# Designing a helical minibinder against a zinc-ribbon domain-containing protein

The surface in question is mostly one face of a long helix on the zinc-ribbon domain-containing protein from Candidatus Egerieicola. Zinc ribbons are small folds that typically use cysteines to hold a zinc ion.

Target sequence: MGLDEIKDVAKDFADKAVAKTGEVVEVSKLRLELSKQQGRLRALYQKLGSSVYSMKEKDYEDPDLIDSLCQDITENLKLQKKLQGQIAALKKMAVCPVCGSRNPMDSVYCNQCGSRLKKEFEQPPETGSSSEESSSEE

The covered patch mixes three kinds of chemistry. Val24, Val25, Val27, Leu32 and Leu34 are greasy. Lys20, Lys29, Arg31, Arg42 and Lys91 are positively charged. Thr21, Ser28, Ser35 and Gln38 are polar and uncharged. A binder here has to satisfy all three.

The binder is an 80-residue helical minibinder.

Starting design: SVREEIIRVLEELKEAVKNGDKEKEKKLIKELREIIKDEDDPEMKEFLKHQADDIAELIEADDPENIIEIIEDLLEHLRA

Here is the predicted structure of the unmutated complex.
């Protein structure tokens, strides 16, 4: 094993660490946004419940308010599903061992460099992190 | 090691969040921030600082499910 091979292995580890760190940062930002939307949803449900209770107590109806709140709730639920999908997609990304680019987990070849990524097994439950091992040699 | 101490504190923080122990959550996030100061890799130190800030914000928002998910993602990253 020559010095150039050792440098290449060290660079590959550094590139994979940078790519994984960026994934974790982006996921945590998406989880924080998801948390904010979940709080907004709770407020919408609370307002819907209090509005309906007031309508019953005072014997009046306001169907436009109910429709507006339900529309806001529907939009919020769609946004939460989108955020959860973005989180899931990021966690299923595979890091190319050759160039370090991120690719969908089910990619056969790297979109950037064309290196083969697929492990030849059927879809395993999880392979989002780097799992290859470098041989240490003298 | 600093990373082993960070992992220990994150596990304890996860348990405190599951138990709803807010005083322990605040104590552990302070401890986590102090341990992060000892991280030698400046990129890892900055990353850990931002993760701790995100966790602290979620503790204030009282969102235990997202706190646990962030902690589990972070633990997976640190153990890789």

Every structure and every outcome below comes from a prediction model, not an experiment, so whether any of these designs really binds is unknown. Each variant is compared with the best design so far.

## E69D with E76R

Both changes are in the binder's helix 4. Glu69 becomes Asp, one carbon shorter with the same charge, and Glu76 becomes Arg, which reverses the charge. The model doesn't settle on where the starting design sits, so the old residues have no dependable contacts to describe.

The pair is predicted to compromise affinity for the target, and the starting design stays the best so far. The new placement is just as uncertain. One possible reason is that Arg76 adds positive charge opposite an already positive surface, but the two changes aren't separated here.

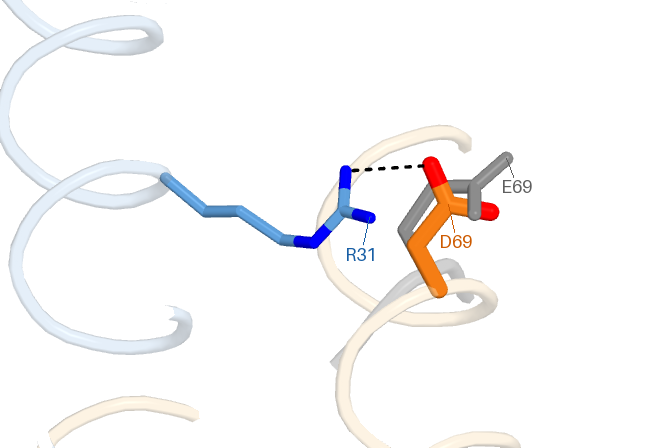
Close-up of E69D near the target's Arg31, with the old side chain gray, the new one orange and the target's residues blue. Each close-up shows one of several predicted models, with close polar atoms joined by dashes; the discussion ignores those that don't recur across predictions.

## E43Q with F47I

These two sit in helix 3. Glu43 loses its charge as Gln, and the aromatic Phe47 becomes the smaller, still greasy Ile. What either old residue touches is again unclear.

Owing to E43Q and F47I, the predicted complex is neither stronger nor weaker to any real degree. The pair isn't carried forward. Ile47 does keep a hydrophobic side chain, which may be why little changes, but there are no reliable contacts to back that up.

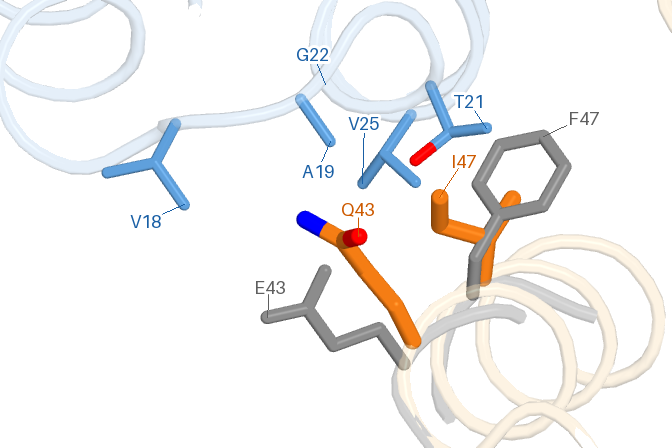
Close-up of F47I and E43Q, the old binder laid onto the new pose, with the target's Val18, Ala19, Thr21, Gly22 and Val25.

## L58W with I70L

Leu58 in helix 3 becomes the much larger Trp, and Ile70 in helix 4 becomes Leu, a rearrangement of the same size. Neither old residue has a contact that can be trusted.

This variant is predicted to engage the target less strongly than the best design so far, which stays unchanged. Trp58 may simply be too bulky for its spot, though the model gives no firm contacts and I70L comes along with it.

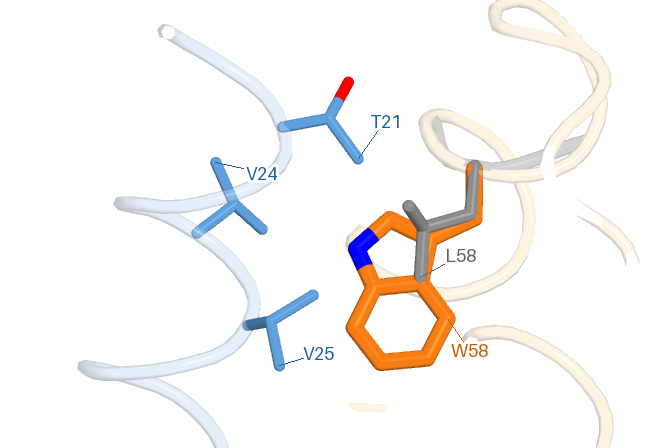
Close-up of L58W, the old binder laid onto the new pose, with the target's Thr21, Val24 and Val25.

## E43I with I70A

Position 43 now goes from charged to greasy, and Ile70 is cut down to Ala. The old contacts remain unresolved.

Following E43I and I70A, this binder is predicted to bind about as strongly as before, and the changes are dropped. The placement is still unsettled, so the contacts can't explain the result.

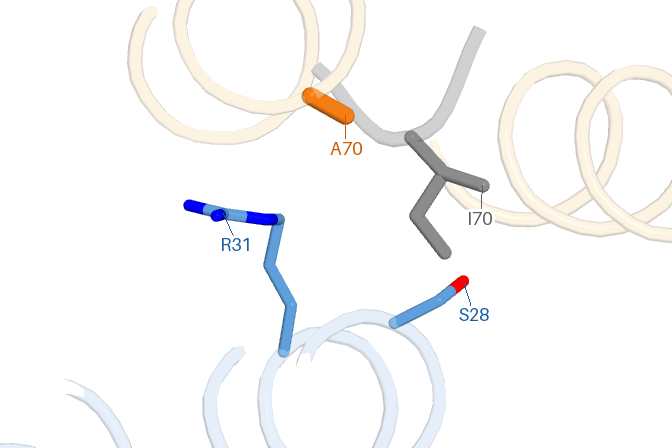
Close-up of I70A with the target's Ser28 and Arg31.

## I70S

This is a single change: greasy Ile70 in helix 4 becomes small, polar Ser. The old residue's role is as unclear as before.

Predicted binding is essentially unaltered, and Ile70 stays. Since this change is tested alone, it suggests that the starting design doesn't lean heavily on a greasy side chain here.

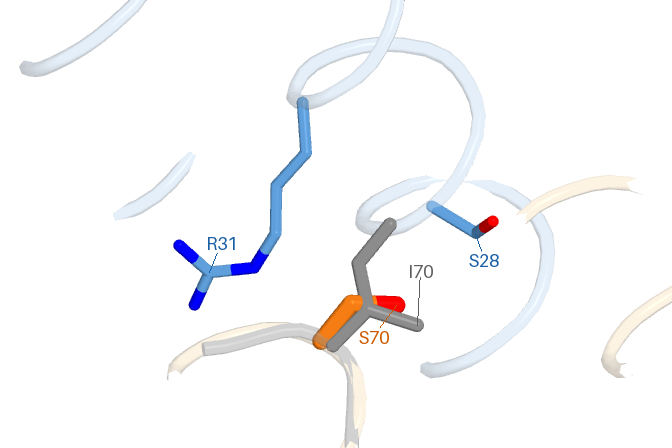
Close-up of I70S with the target's Ser28 and Arg31.

## H77N

His77, near the end of helix 4, becomes Asn, which is smaller and not aromatic. No dependable contact is known for the His.

Swapped into the best design so far, H77N is not expected to alter binding noticeably, and it isn't kept. With the binder's placement still uncertain, there is no contact-based reason to offer.

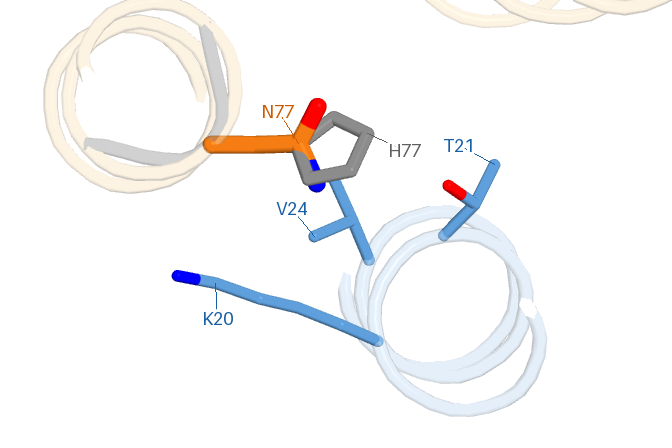
Close-up of H77N, the old binder laid onto the new pose, with the target's Lys20, Thr21 and Val24.

## L58S with E76N

Leu58 becomes small, polar Ser, and Glu76 becomes neutral Asn. Neither old side chain has a settled contact.

The pair is predicted to compromise affinity, so the starting design remains the reference. Ser58 gives up hydrophobic surface and Asn76 gives up a negative charge. Either loss could matter, and this variant can't say which.

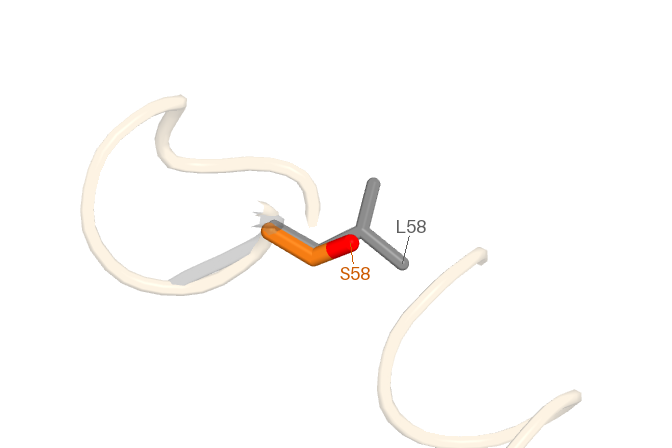
Close-up of L58S, the old binder laid onto the new pose, with no target residue close enough to be drawn.

## H50Q

His50, in the middle of helix 3, becomes Gln: the aromatic ring goes and a flexible, uncharged amide arrives. The His has no clear contact beforehand.

Owing to H50Q, the predicted complex strengthens, and this variant becomes the best design so far. The model now commits to a placement, with Gln50 lightly touching the target's Val25 and Lys29. Gln can sit beside both greasy and charged neighbours, which may help, but such slight contact hardly accounts for the gain.

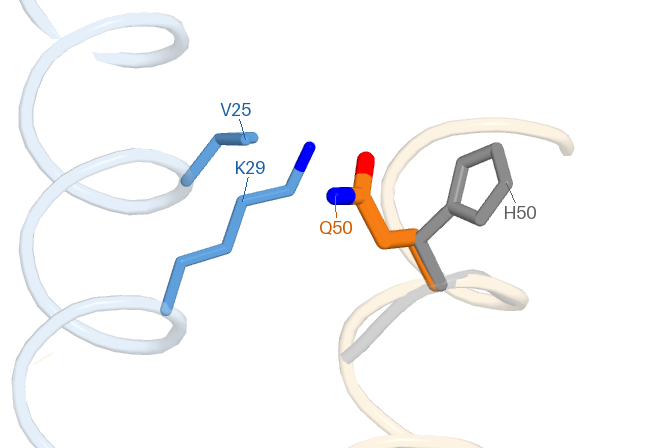
Close-up of H50Q with the target's Val25 and Lys29.

## K18R with I70T

Lys18 in helix 1 becomes Arg, keeping its positive charge, and has no steady contact with the target. Ile70 does: it rests against the target's Ser28 and Arg31. It becomes Thr, which is smaller and partly polar.

The variant is predicted to engage the target more strongly than the best design so far, and both changes are carried forward. Arg18 still makes no steady contact, and Thr70 only grazes Ser28 and Arg31. A part-polar side chain plausibly suits those two polar neighbours, but the contact shrinks, so the gain isn't really explained.

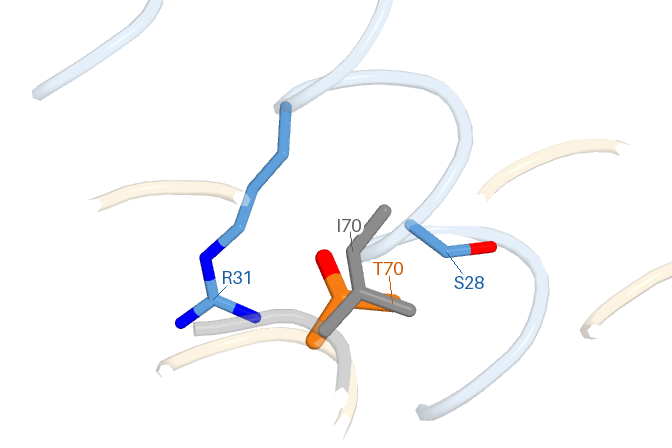
Close-up of I70T with the target's Ser28 and Arg31.

## D73W with E76Q

Asp73 in helix 4 forms salt bridges with the target's Arg31 and Lys91. It becomes Trp, large and uncharged. Glu76, which has no steady contact, becomes Gln.

Following this pair, the binder is predicted to bind more weakly, and the previous best stands. The pose itself shifts: Trp73 now lies against Val25, Ser28, Lys29 and Leu32, while Gln76 still touches nothing steadily. The likely cost is the lost charge pairing, which the new greasy contact doesn't seem to repay.

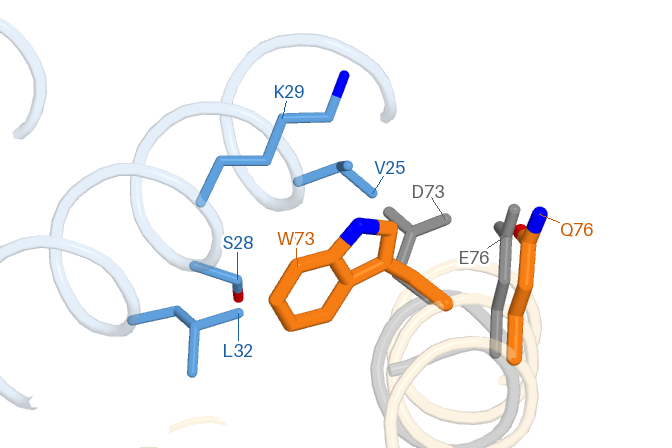
Close-up of D73W and E76Q, the old binder laid onto the new pose, with the target's Val25, Ser28, Lys29 and Leu32.

## E57N with L58V

These neighbours in helix 3 both pack against the target's Leu32. Glu57 becomes the shorter, neutral Asn, and Leu58 becomes the slightly smaller Val.

Predicted binding is greatly reduced, and neither change is kept. The model loses its confident placement, so no new contacts can be given. Both replacements are smaller, which probably leaves Leu32 less well covered, but the blame can't be divided.

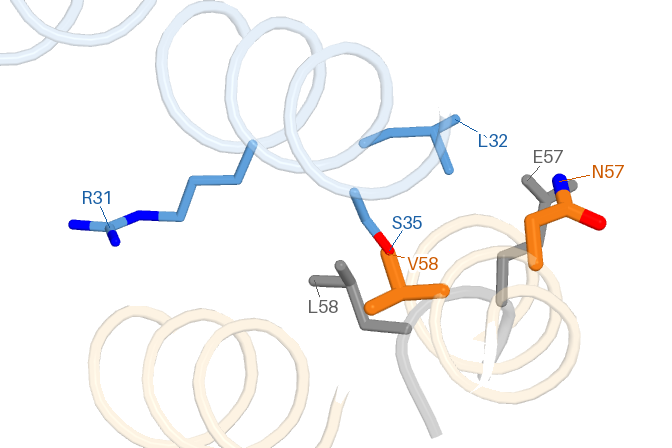
Close-up of L58V and E57N with the target's Arg31, Leu32 and Ser35.

## F47L with N66W

Phe47 in helix 3 covers the target's Thr21, Val24 and Val25, while Asn66 in helix 4 packs against Arg31. They become Leu and Trp.

Swapped into the best design so far, the pair is predicted to impair binding, so it is set aside. Leu47 reaches only Thr21. Trp66 spreads over Arg31, Leu34, Ser35 and Gln38, and Gln51 picks up Val24, but Asp63 loses its contact with Ser35. Leu is smaller than Phe, which fits the lost valine contacts; more contact at position 66 doesn't make up the difference.

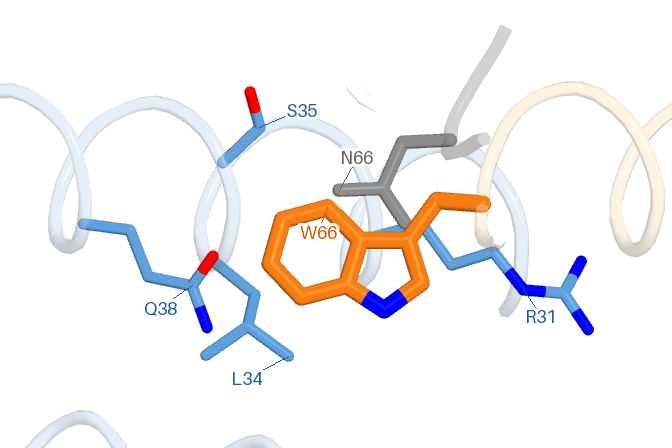
Close-up of N66W with the target's Arg31, Leu34, Ser35 and Gln38.

## F47E with E69D

Phe47, still covering Thr21, Val24 and Val25, becomes negatively charged Glu. Glu69, which packs against Arg31 and forms a salt bridge with it, becomes Asp.

The pair is predicted to compromise affinity severely, and the earlier design is retained. No confident placement survives. A charged side chain is a poor match for two valines, which makes F47E a reasonable suspect, although E69D changes at the same time.

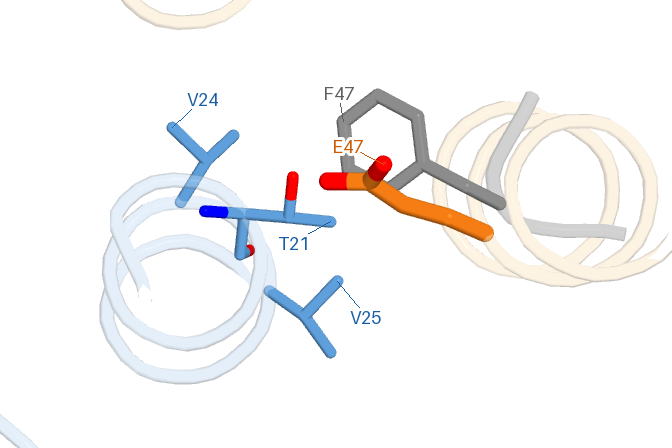
Close-up of F47E with the target's Thr21, Val24 and Val25.

## E57Y with D73E

Glu57 packs against Leu32 and becomes the bulky aromatic Tyr. Asp73, paired with Arg31 and Lys91, becomes Glu, with the same charge on a longer side chain.

Owing to these changes, the predicted complex weakens drastically, and both are discarded. The placement is lost again. Since D73E preserves the charge, size may be the problem at one or both positions.

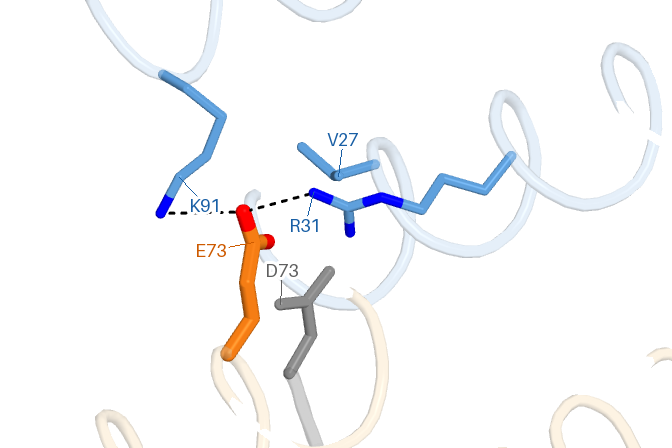
Close-up of D73E with the target's Val27, Arg31 and Lys91.

## Q51F

Gln51 in helix 3 makes a hydrogen bond to the target's Ser28. Here it alone becomes Phe, which is large, aromatic and has no polar group in its side chain.

This variant is predicted to engage the target far less strongly than the best design so far, so Gln51 stays. The model can no longer place the binder with confidence. With only one change, the result points straight at position 51: Phe's side chain can't hydrogen-bond to Ser28, and its bulk may also be unwelcome.

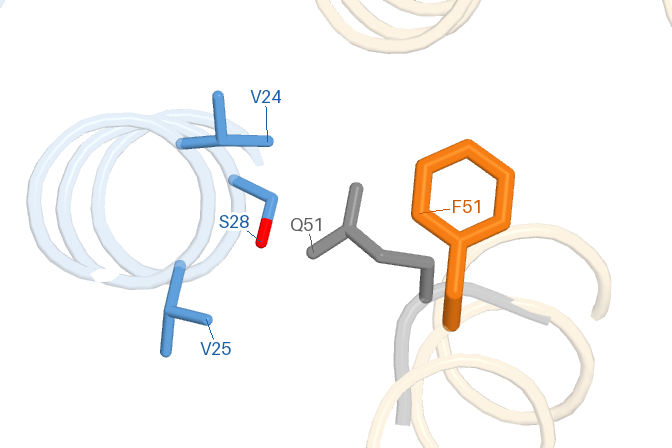
Close-up of Q51F, the variant laid onto the earlier design's pose, with the target's Val24, Val25 and Ser28.

## F47T with D73Q

Phe47, over Thr21 and the two valines, becomes small, part-polar Thr. Asp73, with its salt bridges to Arg31 and Lys91, becomes neutral Gln.

Following F47T and D73Q, the binder is predicted to bind much more weakly, and it isn't adopted. Its placement becomes uncertain. The pair removes both hydrophobic bulk and a negative charge, and either loss could be responsible.

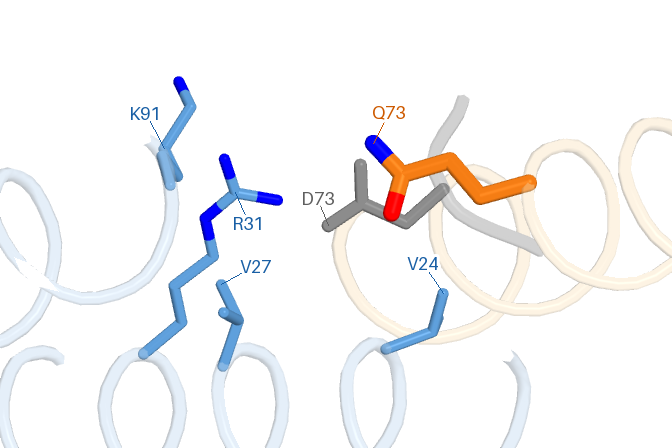
Close-up of D73Q with the target's Val24, Val27, Arg31 and Lys91.

## D54A with I67S

Asp54 in helix 3 packs against the target's Ser28 and hydrogen-bonds to it. It becomes Ala, small and uncharged. Ile67 in helix 4 has no steady target contact and becomes polar Ser.

Predicted binding is enhanced by a large margin, and both changes are carried forward. Ala54 now packs against Leu32, and Ser67 still touches nothing steadily. Elsewhere, Gln50 gains a hydrogen bond to Ser28, and Asn66 gains one to Gln38. Ala is a better match for a leucine than a charged Asp is, which may contribute, but the two changes aren't tested apart.

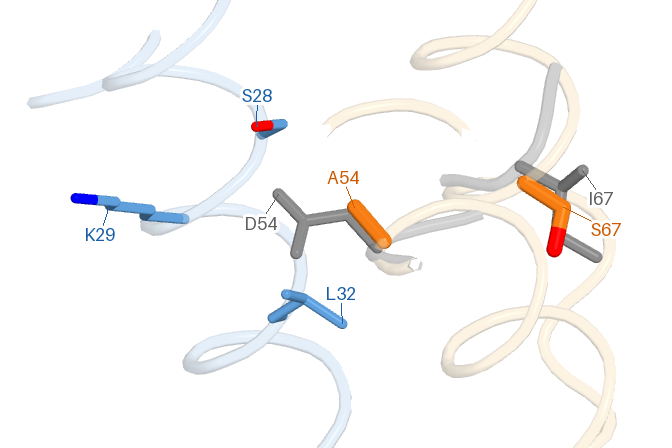
Close-up of D54A and I67S with the target's Ser28, Lys29 and Leu32.

## I29L with E69D

Ile29 in helix 2 is away from the target and becomes Leu. Glu69, packed against Arg31 and salt-bridged to it, becomes Asp.

Swapped into the best design so far, the pair is not predicted to alter binding appreciably, and it isn't carried forward. Asp69 keeps both the packing and the salt bridge, while Asn66 loses its packing on Arg31. The retained negative charge probably explains the tolerance. It also makes F47E the likelier culprit in the earlier pair with E69D.

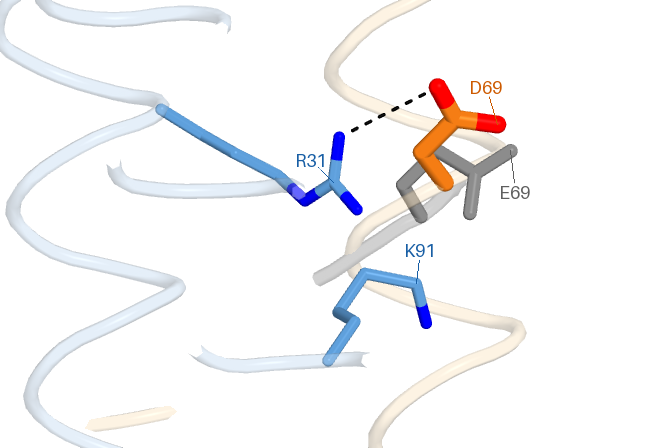
Close-up of E69D with the target's Arg31 and Lys91.

## The best design overall

The best design is the one that carries H50Q, K18R, I70T, D54A and I67S. It is predicted to be far better than the starting design, with a confidently modelled interface.

Final design: SVREEIIRVLEELKEAVRNGDKEKEKKLIKELREIIKDEDDPEMKEFLKQQADAIAELIEADDPENSIETIEDLLEHLRA

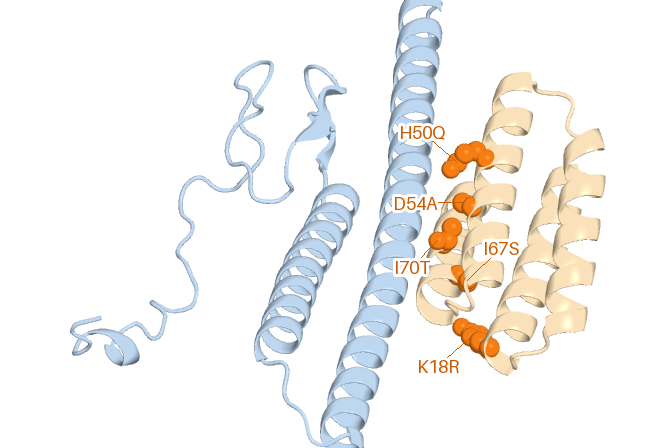
The whole final complex, with the target pale blue, the binder pale orange and the side chains that differ from the start shown as orange spheres.

## What this target wants from a binder

The predictions favor a binder that lays helices 3 and 4 along the target helix and matches its chemistry patch by patch.

Over Thr21, Val24 and Val25, they favor a large aromatic at position 47. Once the placement is confident, Leu, Glu and Thr all appear in weaker variants, though always with a second change. Ile looks neutral, but only in the starting design, where the placement is unclear.

Around Ser28, polar side chains that can hydrogen-bond do well. Gln50 and Gln51 both play this part in the final design, and each is supported by a single-change test. Phe at position 51 is the clearest thing to avoid.

Leu32 is covered by Ala54, Glu57 and Leu58. Small, greasy Ala54 arrives with the largest gain, shared with I67S. Every replacement tried at 57 or 58 sits in a weaker pair, so leaving both alone is the cautious choice.

Arg31 and Lys91 call for negative charge. Asp73 pairs with both, and Trp, Glu and Gln there all accompany losses, so even keeping the charge may not be enough. Position 69 looks more forgiving: Glu or Asp can hold Arg31.

Near Ser35 and Gln38, Asp63 and Asn66 supply polar contacts, and a broad Trp at 66 brings no predicted benefit alongside F47L. Position 70 tolerates small or part-polar side chains. His77 packs on Lys20 and Val24 in the final design, but its one replacement, Asn, was tried only in the starting design, so its importance remains open.